Mutating a minibinder against a DUF35 protein

How can a small helical protein cover a greasy surface without stranding the polar groups mixed into it? That is the problem posed by the DUF35 domain-containing protein of Pseudonocardia dioxanivorans, where the site spreads aromatic, aliphatic and hydrogen-bonding residues over helices, strands and loops. All structures and binding effects here are computed, and none is an experimental result.

Target sequence: MSAVDLDGWLADPRGGPYWAALQDGRLVTPRCRSCGHRTSYLRWVCPACGARGEADWAETSGVGRVHSVTTQHRAPAGFDLEPPYQVALVELDDGPLVLAPVPPGAVVAIGDTVRVTTRDVPGLGRLISVGPRS

Starting binder, 63 residues: GFDEDDEDFEILREARRRARSREFRRELEELYRQLRRAKRSGALSPFASPFIRNQAAALAAAQ

Modelled complex:
Amino acid sequence: MSAVDLDGWLADPRGGPYWAALQDGRLVTPRCRSCGHRTSYLRWVCPACGARGEADWAETSGVGRVHSVTTQHRAPAGFDLEPPYQVALVELDDGPLVLAPVPPGAVVAIGDTVRVTTRDVPGLGRLISVGPRS
Amino acid sequence: GFDEDDEDFEILREARRRARSREFRRELEELYRQLRRAKRSGALSPFASPFIRNQAAALAAAQ
Repeated sequence: MSAVDLDGWLADPRGGPYWAALQDGRLVTPRCRSCGHRTSYLRWVCPACGARGEADWAETSGVGRVHSVTTQHRAPAGFDLEPPYQVALVELDDGPLVLAPVPPGAVVAIGDTVRVTTRDVPGLGRLISVGPRS
Repeated sequence: GFDEDDEDFEILREARRRARSREFRRELEELYRQLRRAKRSGALSPFASPFIRNQAAALAAAQ
């Protein structure tokens, strides 16, 4: 049985800053100090410029466009999602692509402008969510 | 890490192999395809692993 475990996620040295930022209502993605390129997770070698060294988590507005969507007819326990719900890949204006669920009651389409942000999940904390542009 | 990603995708592959209906298999295939696209594009943030694991569990329980 998979479990939700915010404390364990916060304790992870690589991913913990991502989770901590979400609890503050902020979305962060790694950014290369040398060229500004962003990725969805920390990379040792920057894929754009080749600089070596850990990129660091940097805040993003989360504004972007829907790249793809898939509708789910079953929902994971503990995420406060109710089927049917969508999971989207969003191409952020800053880059990169980001995976996020669309909350119940909202629907997006490929090409829509959205803002990836946070949503309170009772019993767990704030998680990533697709939201309206503004 | 990348080891978690491999394990997460194996969980989804196993659920797909065990799917009993065409509709359920199609749903799993579409999710799997989206997540593979995300992985190839470097788009899997720390959110991905807990989501994949819990979604796979929900899909398995529905059978």

Each round mutates the template, the best design so far, and is compared with it. Mutations are always in the binder.

Round 1. p.Gly42Thr + p.Leu44Tyr alters the loop between binder helices 2 and 3. Gly42 hydrogen-bonds through its backbone to target Ser40, while Leu44 only grazes target Ser40 and Tyr41. Computed binding goes down sharply, and no reliable pose emerges. The loop may need a backbone shape that glycine adopts easily and branched threonine does not, though the two mutations are not separated.

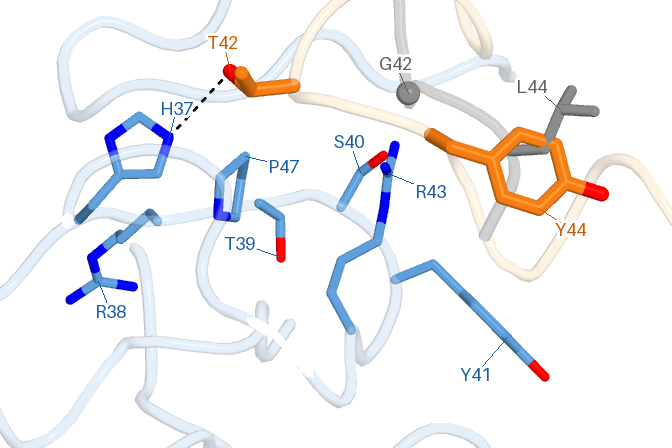
p.Gly42Thr and p.Leu44Tyr near target Thr39, Ser40 and Tyr41, with old side chains gray, new ones orange and target residues blue. These views use one predicted model apiece and draw its polar contacts as dashes; some don't hold up in repeat predictions, and the text doesn't count them.

Round 2. In p.Leu35Trp + p.Ser45Ala + p.Phe47Ile, Leu35 starts against target Leu99 and Ser45 against target Ser40. Phe47 lies among target Tyr18, Trp19, Phe79, Pro101 and Ile128. The variant is a far poorer predicted binder and cannot be placed with confidence. Isoleucine probably fills that aromatic pocket less well than a flat ring, and tryptophan may crowd position 35.

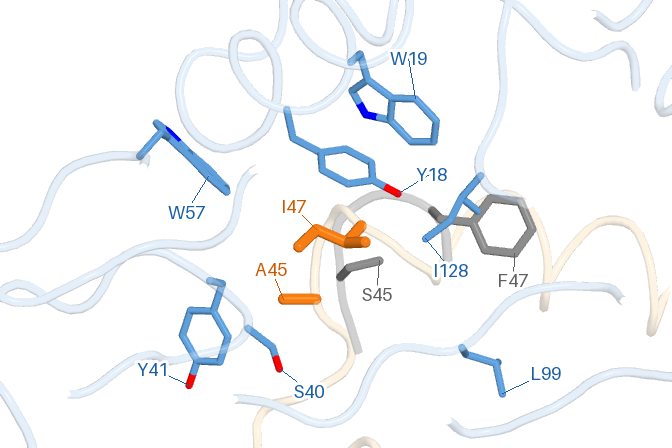
p.Phe47Ile and p.Ser45Ala with target Tyr18, Trp19, Ser40 and Ile128.

Round 3. Next is p.Gln34Ser + p.Gln55Phe + p.Ala62Asp. Gln34 hydrogen-bonds to target Thr70 and the Val87 backbone, Gln55 to target Gln72, Tyr85 and the Arg74 backbone, and Ala62 rests on target Arg74. By the model, binding becomes much less likely, and the pose is uncertain. Serine is probably too short to replace Gln34, and a phenyl ring cannot make the hydrogen bonds of Gln55.

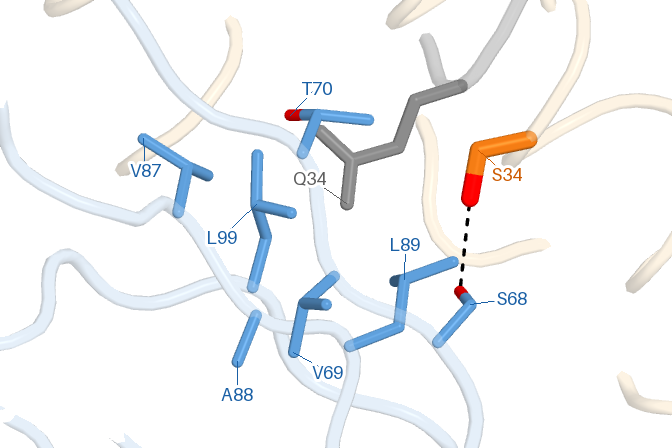
p.Gln34Ser with target Thr70, Val87 and Leu89.

Round 4. p.Glu27Leu + p.Asn54Gln + p.Ala58Glu replaces Glu27, which hydrogen-bonds to the backbone of target His73, and Asn54, which meets target Ser2 and Phe79. Ala58 skims the target loop from Arg74 to Pro76. Computed binding falls steeply, leaving no trustworthy pose. Leucine gives up a polar anchor, and the longer side chains at 54 and 58 may not fit beside that loop.

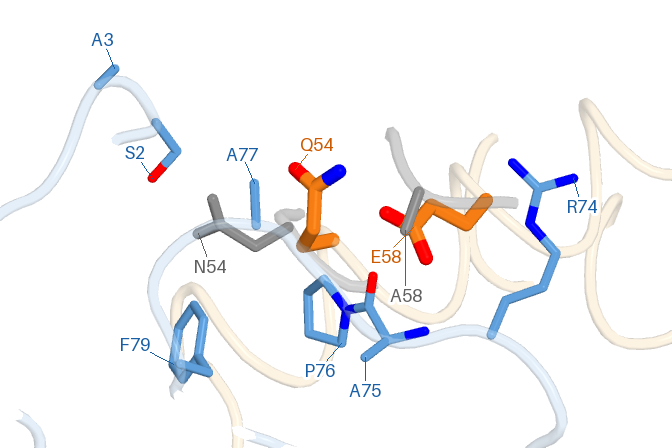
p.Asn54Gln and p.Ala58Glu with target Ser2, Arg74, Pro76 and Phe79.

Round 5. With p.Glu30Gln + p.Leu31Ala + p.Ala57Leu, the main contact at stake is that of Leu31 with target Gln72. Glu30 and Ala57 just brush target Thr70 and Ser2, respectively. This is a much poorer predicted binder, without a settled pose. Trimming Leu31 may remove support for helix 2, but such sparse contacts hardly explain so large a loss.

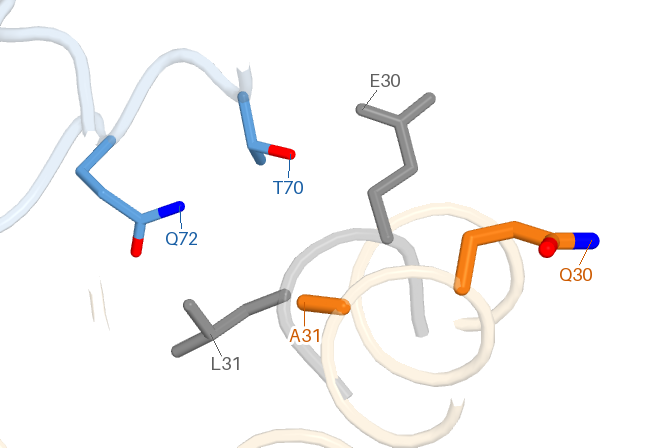
p.Glu30Gln and p.Leu31Ala with target Thr70 and Gln72.

Round 6. p.Phe51Glu + p.Asn54Ala changes two neighbours of target Phe79 on binder helix 3. Phe51 also lies against target Tyr85 and Val87, and Asn54 against target Ser2. The model finds binding less likely. The binder adopts a different pose, with Glu51 on target Trp19 and Ala54 making no lasting contact. A carboxylate is costly to bury, which may drive it from the hydrophobic patch.

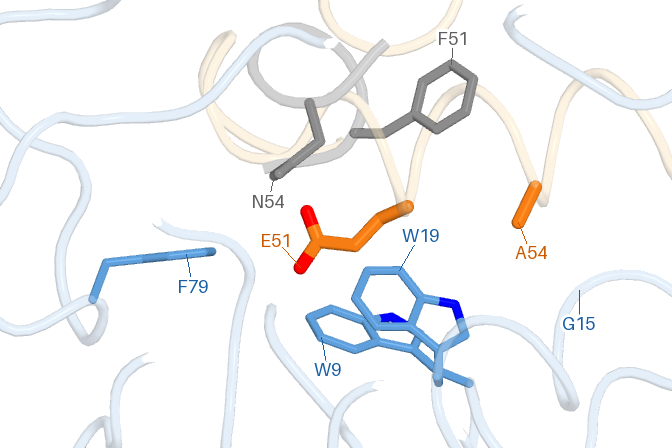
p.Phe51Glu and p.Asn54Ala with target Trp9, Trp19 and Phe79.

Round 7. The template is still the starting design for p.Gln34Leu + p.Ala43Arg + p.Leu59Tyr. Gln34 bonds to target Thr70 and the Val87 backbone, Ala43 touches target Leu97, and Leu59 touches target Arg74. Computed binding goes up, and this variant becomes the template. Leu34 sits on target Val69, Thr70 and Leu89, and Arg43 on target Gly95 and Pro96. Tyr59 keeps the Arg74 contact and adds a hydrogen bond to target Gln72, while binder Glu30 now bonds to target Thr70. Nonpolar packing on the strands and the new hydroxyl may both help.

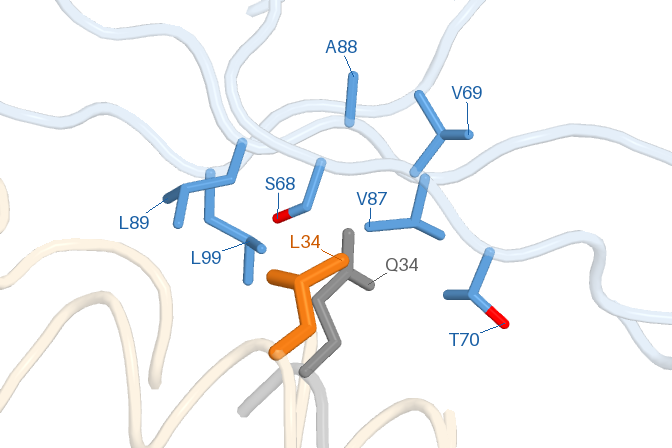
p.Gln34Leu with target Val69, Thr70, Val87 and Leu89.

Round 8. p.Glu23Phe + p.Pro46Val + p.Gln55Ala involves Glu23, at the fringe of target His73, and Pro46, here against target Tyr41. Gln55 holds its hydrogen bonds to target Gln72, Tyr85 and the Arg74 backbone. The result is a far poorer predicted binder. Phe23 gains contact with target His73 and Val46 with target Tyr18, but Ala55 merely grazes target Pro76. As in round 3, losing the amide is a likely cost, and valine also lacks proline's rigidity at the start of helix 3.

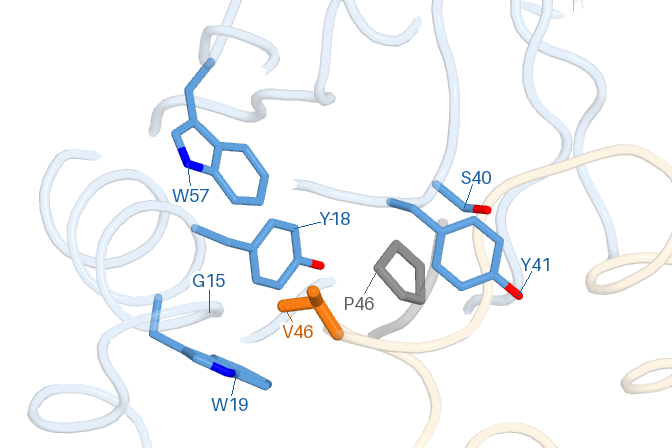
p.Pro46Val with target Tyr18, Trp19 and Tyr41.

Round 9. p.Glu27Arg + p.Leu31His + p.Arg37Lys runs along helix 2. Glu27 hydrogen-bonds to target Gln72 and His73, Leu31 lightly touches target Thr70, Gln72 and Val87, and Arg37 leans on target His67. Computed binding goes down. In a changed pose, Arg27 bonds to the backbone of target Gly95, both Arg27 and His31 meet target Leu97, and Lys37 has no stable partner. Replacing the acid at 27 plausibly releases the helix from target His73.

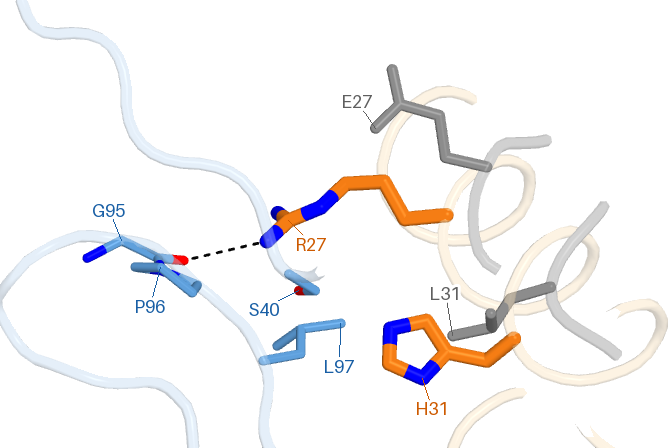
p.Glu27Arg and p.Leu31His with target Gly95, Pro96 and Leu97.

Round 10. In p.Phe51Val + p.Ile52Leu, Phe51 spans target Pro76, Phe79, Tyr85, Val87 and Leu99, whereas Ile52 has no persistent target contact. The variant is much less likely to bind, by the model, and lacks a dependable pose. Valine is hydrophobic but probably too small for this patch. An effect of Leu52 on the binder's own fold cannot be excluded.

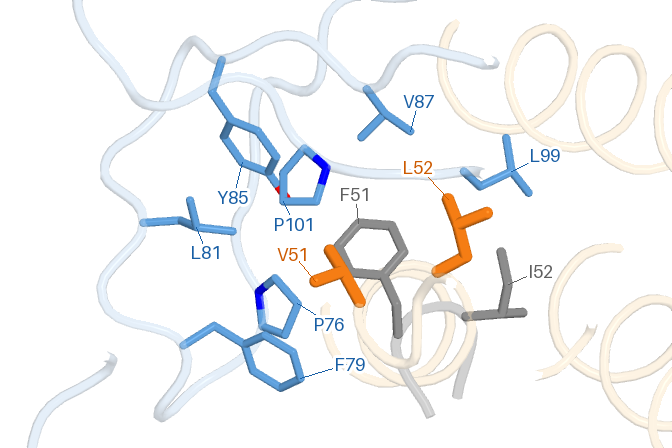
p.Phe51Val and p.Ile52Leu with target Pro76, Phe79, Tyr85, Val87 and Leu99.

Round 11. p.Leu34His + p.Ser49Ala exchanges Leu34, on target Val69, Thr70 and Leu89, and Ser49, which has no steady partner on the target. This gives a better predicted binder, which takes over as the template. His34 keeps those contacts, adds target Ala88, and hydrogen-bonds to target Ser68 and the Val87 backbone. Imidazole may suit the strands by both packing and bonding, while Ala49, still out of contact, may steady its helix. The gain comes although binder Glu27 loses hydrogen bonds and binder Arg43 nears the like-charged target Arg14.

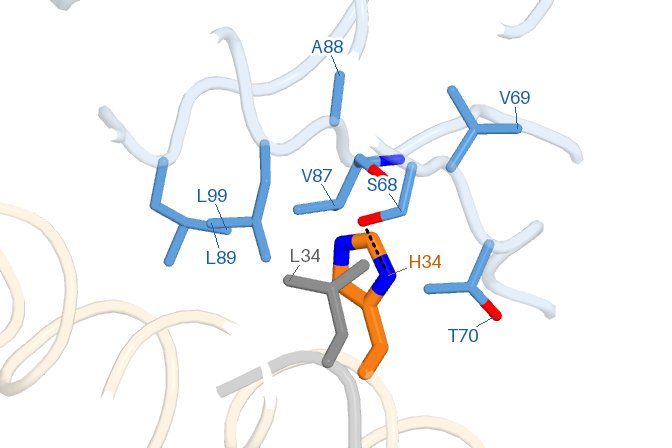
p.Leu34His with target Ser68, Val69, Thr70, Val87 and Leu89.

Round 12. p.His34Leu + p.Arg43Gly + p.Leu44Tyr revisits His34, with its bonds to target Ser68 and Val87, and the loop. There Arg43 lies on target Tyr41 near target Arg14, and Leu44 skims target Ser40 and Tyr41. Binding is more likely, by the model, so these mutations enter the template. Leu34 covers target Ser68, Val69, Val87, Ala88 and Leu89, Tyr44 makes a backbone hydrogen bond to target Ser40, and binder Glu27 regains its bonds. Gly43 makes only slight contact, but removes a probable charge repulsion. The loop may account for the gain, so leucine is not shown to beat histidine. That Tyr44 is tolerated here points to Thr42 as the trouble in round 1.

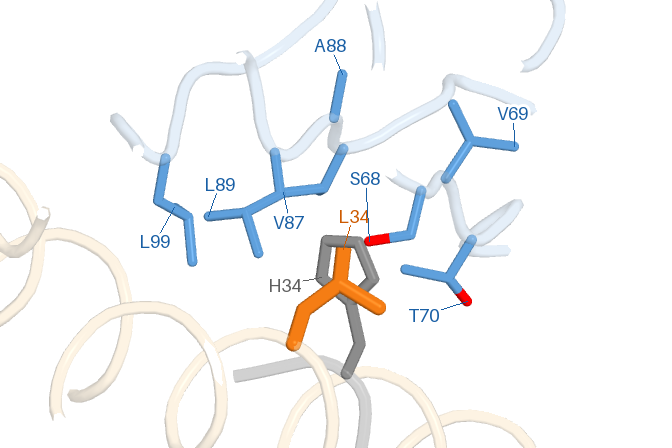
p.His34Leu with target Ser68, Val69, Val87, Ala88 and Leu89.

Round 13. For p.Ala38Asn + p.Lys39Arg + p.Phe51Tyr, Ala38 is marginally in reach of target Leu89 and Leu97, and Lys39 of target Arg43. Phe51 fills the patch from target Pro76 to Leu99. Computed binding drops. Asn38 bonds to the backbone of target Leu97, Tyr51 bonds to target Tyr85 but leaves Leu99, and Arg39 finds no lasting contact. The new hydrogen bonds may not repay the cost of burying polar groups in greasy surroundings.

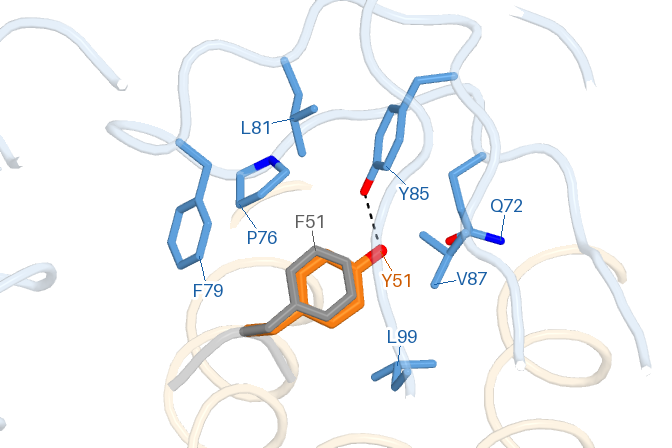
p.Phe51Tyr with target Phe79, Tyr85, Val87 and Leu99.

Round 14. p.Leu31Val + p.Phe47Glu + p.Tyr59Leu acts on Leu31, against target Gln72 and Val87, on Phe47, in the pocket by target Tyr18 and Trp19, and on Tyr59, bonded to target Gln72. The model makes this a much poorer binder and finds no convincing pose. A charge in the aromatic pocket is the leading suspect, since leucine at 59 was compatible with the starting pose.

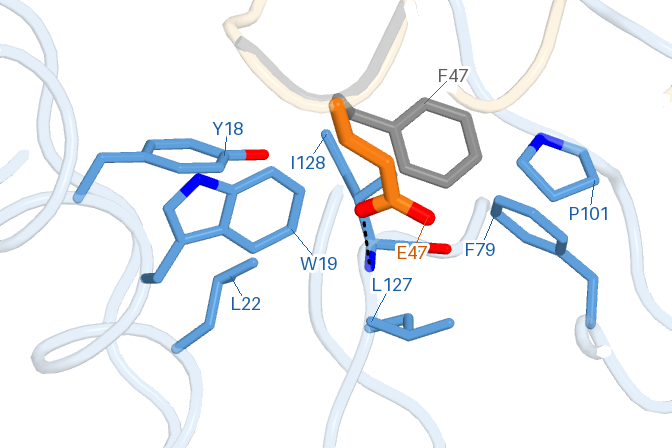
p.Phe47Glu with target Tyr18, Trp19, Phe79, Pro101 and Ile128.

Round 15. In p.Asp5Phe + p.Leu34Gly + p.Gln55Trp, Asp5 of helix 1 scarcely reaches target Tyr41, Leu34 covers the target strands, and Gln55 bonds to target Gln72, Tyr85 and Arg74. Computed binding goes far down, with the placement unresolved. Glycine removes packing and tends to weaken a helix, while bulky tryptophan is unlikely to reproduce the amide's hydrogen bonds.

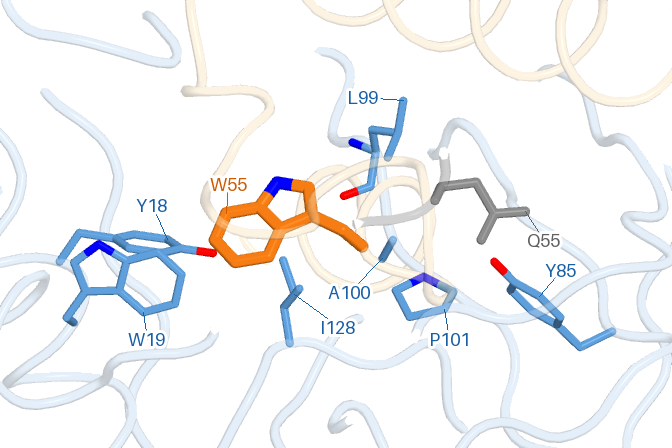
p.Gln55Trp with target Tyr18, Trp19, Tyr85 and Leu99.

Round 16. p.Pro46Lys + p.Asn54Asp replaces Pro46, now nestled against target Gly15, Tyr18, Trp19 and Trp57, and Asn54, which touches target Pro76 and Phe79 and bonds to the backbone of target Ala3. The variant is a poorer predicted binder. Lys46 contacts target Tyr41 instead, Asp54 keeps only target Phe79, and binder Phe47 slips off target Phe79 and Leu99. Proline may position its neighbour in the pocket, and aspartate lacks asparagine's side-chain donor.

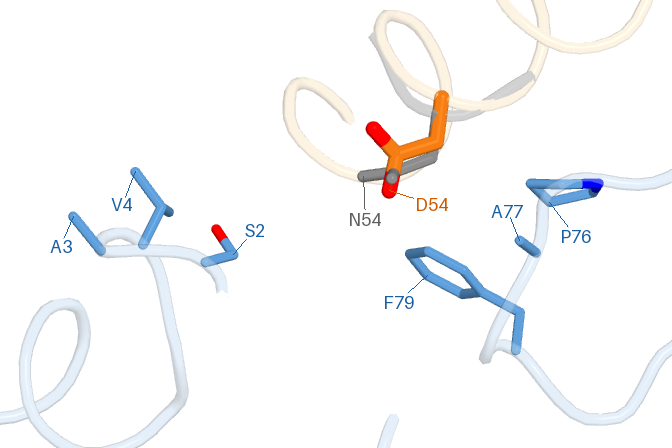
p.Asn54Asp with target Ala3, Pro76 and Phe79.

Round 17. p.Glu30Asp + p.Leu34Val + p.Arg53Pro changes Glu30, bonded to target Thr70, Leu34, on the target strands, and Arg53, which grazes target Ala3. By the model, binding is far less likely. The pose changes: Asp30 forms a salt bridge with target Arg43, Val34 meets target Tyr41, and Pro53 meets target Gly15 and Trp19. The shorter side chains may fail to reach the strands, and a proline within helix 3 probably distorts it.

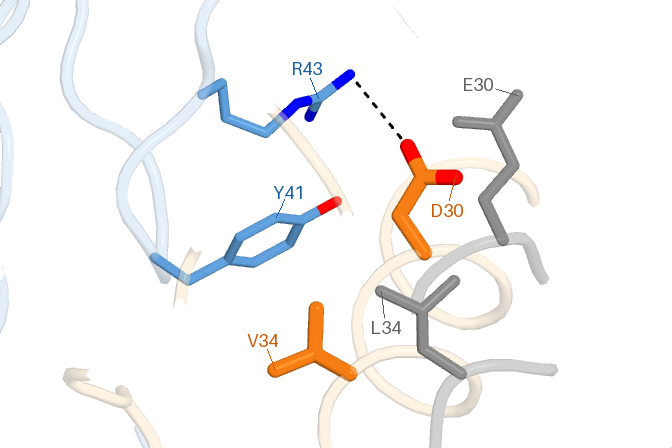
p.Glu30Asp and p.Leu34Val with target Tyr41 and Arg43.

The best design is the template from round 12, a far better predicted binder than the start, with a confidently modelled interface. Its net mutations are p.Gln34Leu + p.Ala43Gly + p.Leu44Tyr + p.Ser49Ala + p.Leu59Tyr.

Final binder: GFDEDDEDFEILREARRRARSREFRRELEELYRLLRRAKRSGGYSPFAAPFIRNQAAAYAAAQ

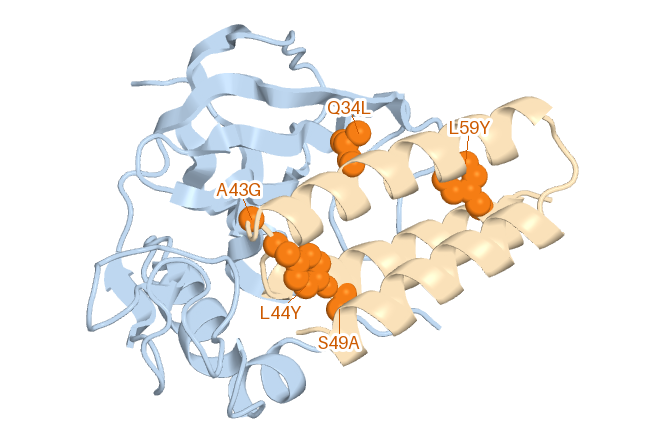
The final complex, with the target pale blue, the binder pale orange and side chains that differ from the start as orange spheres.

Every round combines mutations, so preferences at single positions remain inferences. The predictions favor a hydrophobic core of binder Pro46 and Phe47 against target Tyr18 and Trp19, with Phe51 on target Phe79, Tyr85, Val87 and Leu99. On the target strands they favor leucine or histidine at binder position 34, supported by Leu31. At the polar rim they favor binder Glu27 for target His73, Glu30 for target Thr70, Asn54 for the target Ala3 backbone, and Gln55 and Tyr59 around target Gln72 and Arg74. The binder loop does best with glycine at 42 and 43 and tyrosine at 44. They disfavor charged or smaller residues at 47 and 51, short side chains at 31 and 34, loss of the amide at 55, and proline in the middle of helix 3.